Researcher: The target is a bacterial DUF86 domain-containing protein, and the binder is an antibody Fv. H: and L: mark the binder's heavy and light chains, each numbered straight through from its first residue. Residues without a prefix belong to the target.

Target sequence: MELLQKLKLLEENISILENIKEHVKLEDITANKRYEWELRYGLFESIQIIIDVSCKVTSYYNLGNPKNYRECIELLGKFNYINASHIKKYISMIGLRNLLIHEYATIDSEKLYDFLNSIDDFKNFIEEIRSNI

Starting design, heavy chain then light: VH: EVQLQESGPSLVKPSQTLSLTCSVTGDSITNHQLSWIRKFPGNKLEYMGYIPSPRNIFYHPSLKSRISITRDTSKNQYYLQLNSVTTEDTATYYCARDALYYWGQGTSVTVSS VL: DIVLTQSPATLSVTPGDSVSLSCRASQSALSFLHWYQQKSHESPRLLIKYASTLHSGIPSRFSGSGSGTDFTLSINSVETEDFGMYFCQQFWEKPLTFGGGTKLEIK

Backbone model:
């Protein structure tokens, strides 16, 4: 129940991010801080849901004792809850999440906008988890 | 490029076991989802099951008591076994990989006396 | 079980027409729905994933829309190579299920 609620929230976020990708241009992000905030938070929350789900599935099914977010994702791949060939992409999302929180002054608008190209990876995560829980 | 090829008998008698092989070329089956699907006369599709699954192989509930999906990574093959077949198991059987992104050509199986 | 009902069962069109195929779910599948095409004597192929995402290599005349219980596959300007069967499939709830199909045929 709680896992499915998190996946539903991620689906809602994906829908919003797709709308941004279709209707908001890079120029709008650089010119309007509200669009930038919207994009930043949407990406952050989506990645945080992926991390939270990964670690919760790991705990619920007793897959191991992960020491960090990366190990949660690695254990999911090891036990076939997600596609092992996608592990590297899901782990790279942790890096983006850390940039959004800790190094926010160093992310330019173009780099932030380019992360909209990761929406398909968010979709893959939902499908893979849902198929296996 | 990845190719999947089904092989096995085209005719099976009722109460016997249907055994099919999926041979995969162009890529390893290791770390990939491996599925079996069938299409009945009248164009109805059924997702029979897949491996690997975290806890178990996923099987369609109506088939759970008589289906087995297994693999041999050294031969790059995976297999379908369906026990106690009836005429209602007459269908075209497909193997597929990676959430049905890659499909085999299909093999027609008739269950008849 | 989520039952997927496709309509119409058969759709007769002339090349160049634009068409819409319906898939209705008995309960919400959210956006976890895929569309497949199967031409005569061929294997099915994936067209649309996650209700609206065009699969790599699929012509842009294909598009998908909808969520929840109502889904639509649209083909803008049907080409002769598009005739065949179309199936929807949901991944939200086990067992994974397919729709009954829509046959797209030449008028």

All structures here are computed models, and the binding outcomes are likewise estimates from predicted interface scores, not laboratory measurements.

The first design makes one swap, H:P54I, in the second heavy-chain loop, CDR-H2. What happens to it?

Modeller: It is much less likely to bind, by the model, so the starting design stays as the current lead. There, H:P54 packs against N80 and Y81 on a target loop. With isoleucine, the model no longer settles on a pose it trusts. Both side chains are nonpolar, so lost greasiness is an unlikely cause. Proline's rigidity may be what helps this loop hold its shape.

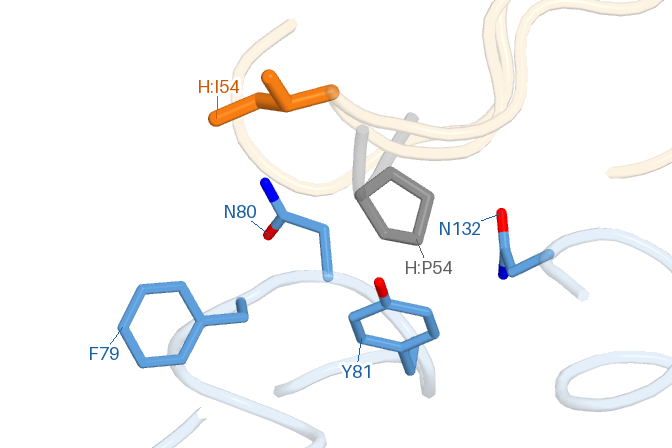
H:P54I beside the target's F79, N80, Y81 and N132, with the old side chain in gray, the new one in orange and the target's residues in blue. Each close-up shows one of several predicted models, with close polar atoms joined by dashes; the discussion ignores those that don't recur across predictions.

Researcher: Next is L:Y50E, in CDR-L2. The tyrosine lies against K123, so this puts an acid next to a lysine. Does the opposite charge help?

Modeller: Predicted affinity is far lower, and the swap is dropped. L:Y50 lays its ring on K123 in the current lead, whereas the glutamate version has no reliable pose at all. Attraction to K123 is evidently not enough in the model. A likely reason is that the target's own acids, E11 and E127, are also close by and would repel a second negative charge.

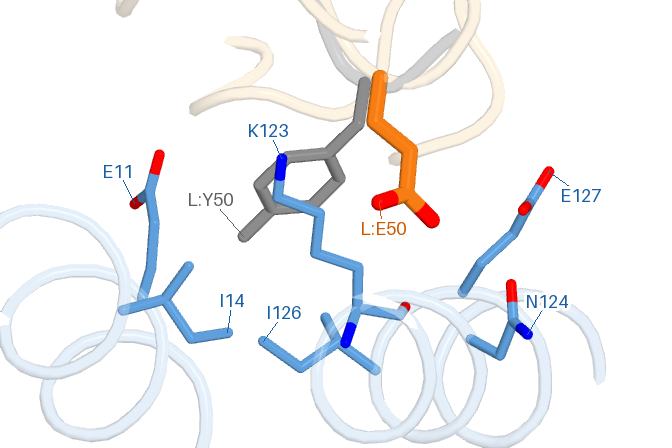
L:Y50E, laid onto the earlier design's pose, with the target's E11, I14, K123, N124, I126 and E127.

Researcher: The same loop also holds L:T53, which hydrogen-bonds to K123. The design here is L:T53W, a small polar side chain traded for a large aromatic one. How does it fare?

Modeller: The modelled interface deteriorates badly, and the current lead is still the starting design. The threonine's hydrogen bond to K123 has no replacement that can be read, because the tryptophan version gives no dependable pose. The probable problem is size: tryptophan is far bulkier than threonine and may not fit where the smaller residue did.

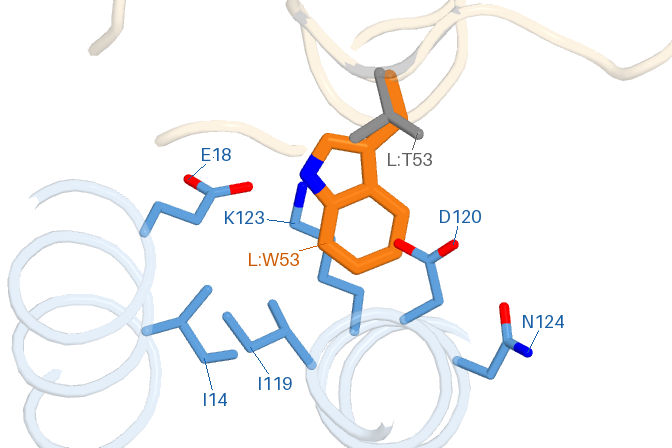
L:T53W, laid onto the earlier design's pose, with the target's I14, E18, I119, D120, K123 and N124.

Researcher: Now two swaps together: H:Y101D in CDR-H3, and L:Y50Q, which returns to the light-chain position beside K123. What does the pair do?

Modeller: The pair is predicted to boost binding, and both swaps are carried forward in a new current lead. H:Y101 only grazes N124 beforehand, and the aspartate that replaces it has no steady contact with the target. L:Q50 keeps the packing on K123 and adds a hydrogen bond to E127. A neutral amide can sit beside both a lysine and a glutamate without repelling either, which may be why glutamine is accepted here and glutamate is not. Since the swaps arrive together, neither can be given the credit alone.

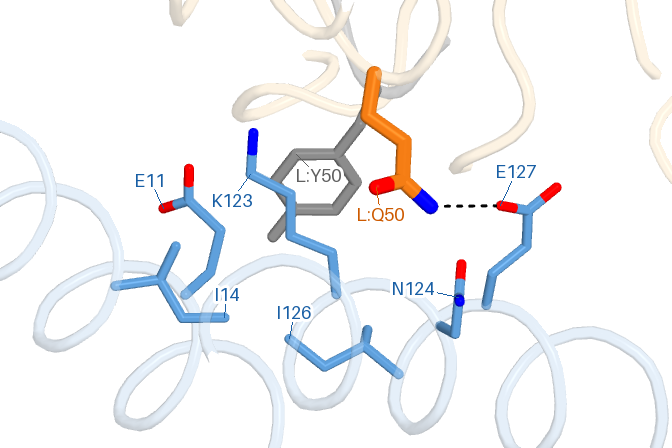
L:Y50Q with the target's E11, I14, K123, N124, I126 and E127.

Researcher: On that lead, the design is H:Y50S, in CDR-H2. The tyrosine's side chain hydrogen-bonds to the backbone of S131. What if it shrinks to serine?

Modeller: Predicted affinity is essentially unchanged, so the swap is not kept. Serine at H:50 makes no steady contact with the target, and the bond to S131 disappears. Two neighbours also lose contacts: H:P54 its packing on N80, and L:K94 its hydrogen bond to the backbone of I133. That the outcome barely moves suggests these contacts add little to the prediction in this version of the interface.

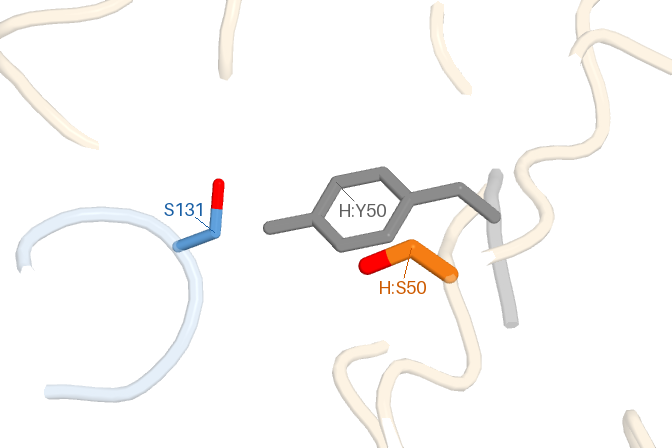
H:Y50S with the target's S131.

Researcher: H:P52K stays in CDR-H2 but trades a compact, rigid residue for a long, charged one. The proline just brushes N132. Does the lysine find anything to hold?

Modeller: It does: the design is more likely to bind, by the model, and H:P52K joins the current lead. The lysine's side chain hydrogen-bonds to the backbone of F79 and N80 and to N132, and it also packs on Y81 and N132. The whole pose shifts. H:N31 now packs on F79 and bonds to N80 and to the backbone of K78, while H:Y50 loses its bond to S131, H:P54 its packing on N80, and L:F32 its packing on E11. The likely reason for the gain is reach, since a long polar side chain can bond to a loop that proline hardly meets.

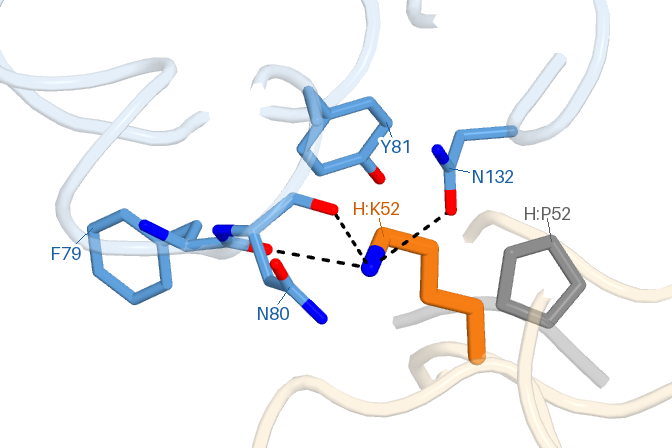
H:P52K with the target's F79, N80, Y81 and N132, the old binder laid onto the new pose.

Researcher: Over to CDR-L3, where L:F91 packs on E127. The design is L:F91L. Does the ring matter?

Modeller: Not noticeably: the model rates the two about equally, and phenylalanine stays in the current lead. Leucine gives up the packing on E127 and makes only slight contact with R130. An aromatic ring against a charged glutamate is probably not earning much here, so losing it costs little.

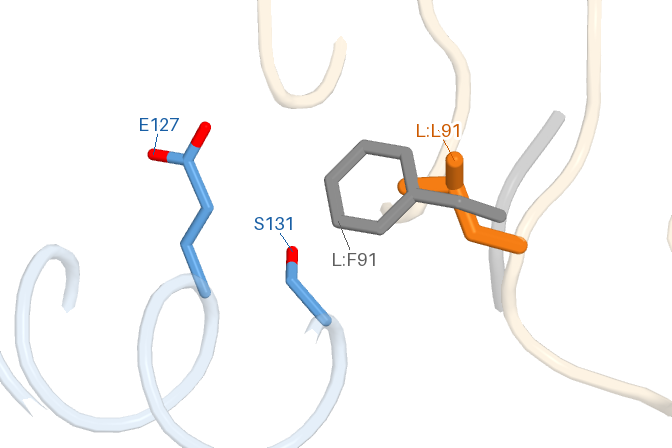
L:F91L with the target's E127 and S131.

Researcher: Two swaps again, H:N56A in CDR-H2 and L:K94L in CDR-L3. The asparagine packs on Y61 and hydrogen-bonds to Y81 and to the backbone of N132. The lysine bonds to the backbone of I133 but sits near R130, which carries the same charge. What is the result?

Modeller: This design is predicted to diminish binding severely, and neither swap is kept. No trustworthy pose remains, so none of those contacts can be counted on. Alanine is too short and nonpolar to replace the asparagine's hydrogen bonds, and leucine cannot replace the lysine's. Either loss could plausibly hurt, and this design alone cannot say which matters more.

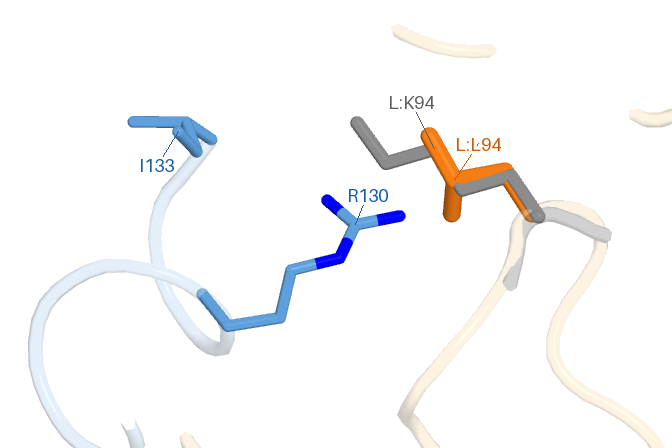
L:K94L, laid onto the earlier design's pose, with the target's R130 and I133.

Researcher: H:N56M changes the asparagine position by itself, with a side chain that is longer but nonpolar. Can added length make up for the amide?

Modeller: No, the modelled interface again deteriorates sharply, and the asparagine stays. As with the previous design, the model finds no pose it can stand behind. Here H:56 is the only change, so altering this one position is enough to do the damage. Methionine has the bulk to pack but cannot form the hydrogen bonds to Y81 and N132, which is the likeliest reason. The separate effect of L:K94L remains unknown.

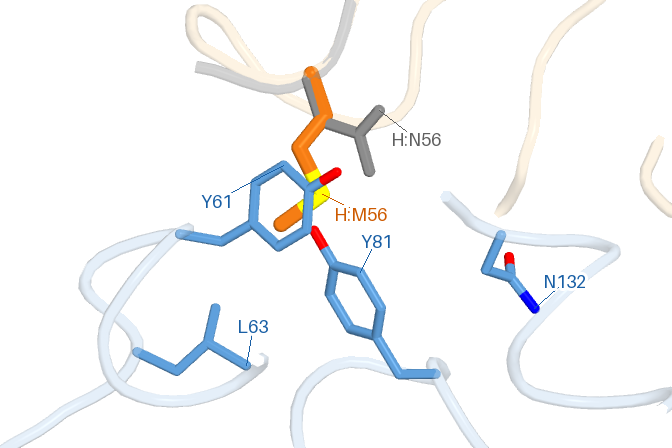
H:N56M, laid onto the earlier design's pose, with the target's Y61, L63, Y81 and N132.

Researcher: In CDR-H1, H:Q33 uses its side chain to hydrogen-bond to the backbone of S131. What does H:Q33K do?

Modeller: Predicted affinity is higher, and H:Q33K becomes part of the current lead. The lysine keeps the bond to the backbone of S131 and also packs against that residue, perhaps because its side chain is longer. Elsewhere, the unedited L:K49 gains a salt bridge with E127. The contacts do not show how a swap at H:33 would bring that about, so the link is uncertain.

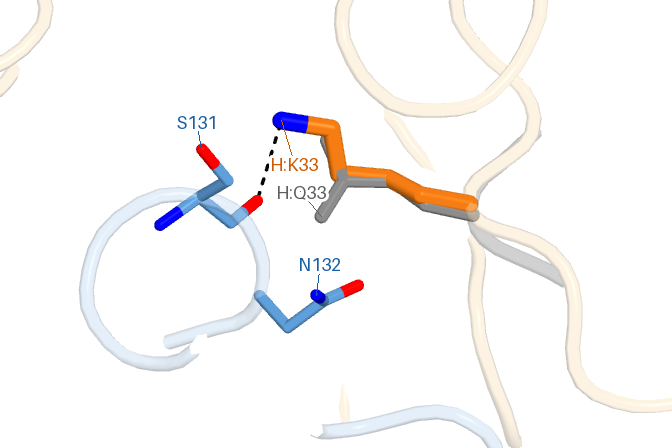
H:Q33K with the target's S131 and N132.

Researcher: Back to H:50, now with H:K52 and H:K33 in place. The tyrosine there only skims N132 and I133. How does H:Y50L compare?

Modeller: It is less likely to bind, by the model, so the tyrosine stays. Leucine has no steady contact with the target, but the tyrosine had little to lose. The contacts therefore don't account for the drop. The tyrosine may be supporting the binder's own loops, though nothing here demonstrates it.

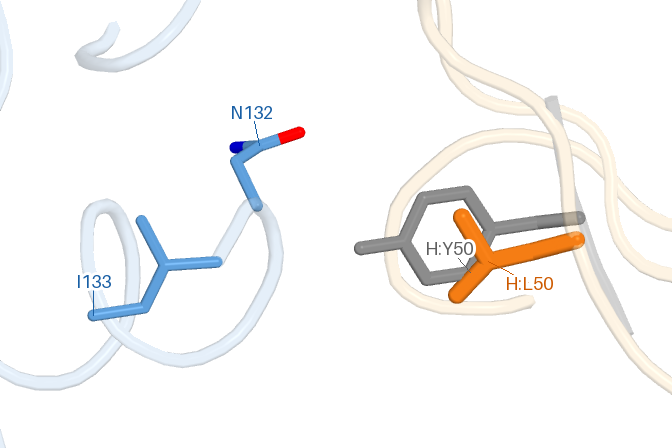
H:Y50L with the target's N132 and I133.

Researcher: H:D98 sits in CDR-H3, at the edge of contact with N80. What follows from H:D98L, an acid replaced by a greasy side chain?

Modeller: The swap is predicted to diminish binding, and the aspartate is retained. Leucine makes no steady contact with the target, yet the aspartate's own touch on N80 is faint. So slight a contact is a poor explanation for the fall, and the cause stays open.

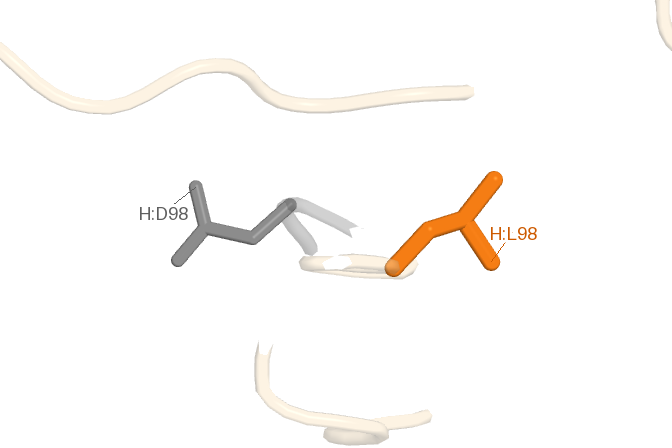
H:D98L, the old binder laid onto the new pose, with no target residue close enough to be drawn.

Researcher: L:F32L is in CDR-L1, where the phenylalanine packs on I126. Leucine is also nonpolar, but smaller and without a ring. Which does the model prefer?

Modeller: Leucine: the modelled interface improves, and L:F32L is carried forward. It still packs on I126 and now reaches R130 as well. Next to it, the backbone of L:S31 gains a hydrogen bond to E11, while H:N31 loses its bond to the backbone of K78. A plausible reading is that the smaller side chain fits better against I126 while staying hydrophobic.

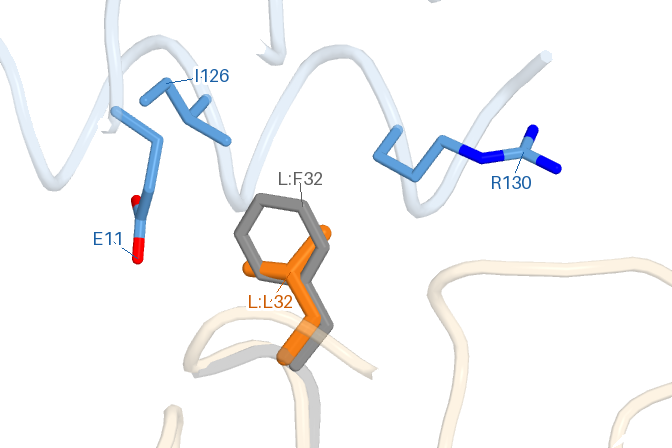
L:F32L with the target's E11, I126 and R130.

Researcher: This design combines H:Y50I and H:D98Q, both on that lead. H:50 gets another branched nonpolar residue, while H:98 becomes neutral but stays polar. What do they do together?

Modeller: Predicted affinity falls a long way, and neither swap is adopted. Neither new residue holds a steady contact with the target, and the pose shifts. H:N31 loses its packing on F79, H:H32 its hydrogen bond to N80, and H:K33 its bond to the backbone of S131. Losing that much of the CDR-H1 contact probably explains the size of the drop, but the pair cannot be separated into individual effects.

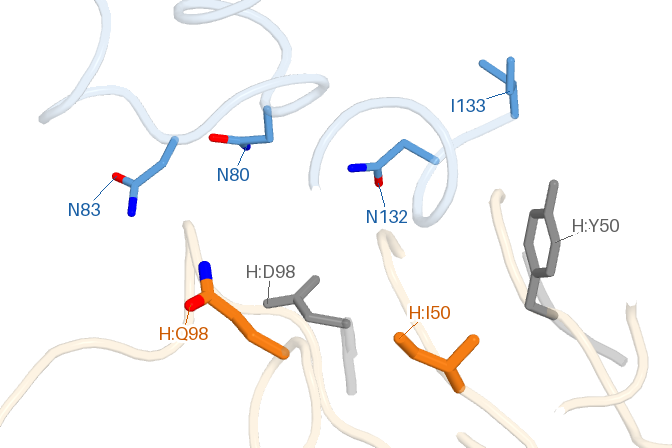
H:Y50I and H:D98Q with the target's N80, N83, N132 and I133.

Researcher: Which design ends up best overall?

Modeller: The one carrying H:Q33K, H:P52K, H:Y101D, L:F32L and L:Y50Q. The model rates it far more likely to bind than the starting design, and its predicted interface is confident.

Best design, heavy chain then light: VH: EVQLQESGPSLVKPSQTLSLTCSVTGDSITNHKLSWIRKFPGNKLEYMGYIKSPRNIFYHPSLKSRISITRDTSKNQYYLQLNSVTTEDTATYYCARDALDYWGQGTSVTVSS VL: DIVLTQSPATLSVTPGDSVSLSCRASQSALSLLHWYQQKSHESPRLLIKQASTLHSGIPSRFSGSGSGTDFTLSINSVETEDFGMYFCQQFWEKPLTFGGGTKLEIK

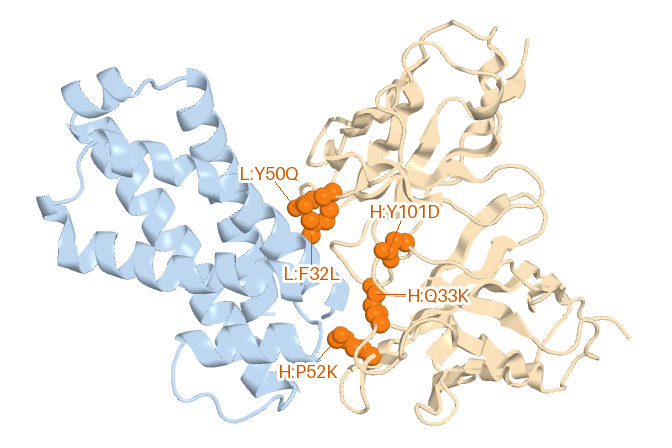
The whole final complex, target in pale blue and binder in pale orange, with the side chains that differ from the start shown as orange spheres.

Researcher: So what does this target want from a binder?

Modeller: On the heavy chain, the predictions favor long or polar side chains that can hydrogen-bond to the loop around F79 to Y81 and to the chain end at S131 and N132. Lysine suits H:52 and H:33. Asparagine should stay at H:56, where both nonpolar replacements fail, although one was tested alongside L:K94L. H:P54 is best left alone, as even isoleucine is rejected.

On the light chain, the surface mixes charges with a greasy patch. A modest hydrophobic residue at L:32 suits I126. A neutral polar one at L:50 suits K123 and E127, though glutamine's benefit was seen only together with H:Y101D. L:S31 bonds to E11, L:K49 pairs with E127, and L:W92 packs on L4, K8 and R130, but none of these three was varied, so their importance is inferred from contacts alone.

What to avoid is an acid at L:50, a bulky aromatic at L:53 and nonpolar side chains at H:56. H:Y50 and H:D98 deserve caution too: leucine lowers the prediction at either one, for reasons the contacts don't reveal, although serine at H:50 made no difference in an earlier lead. L:91 looks more forgiving, at least toward leucine.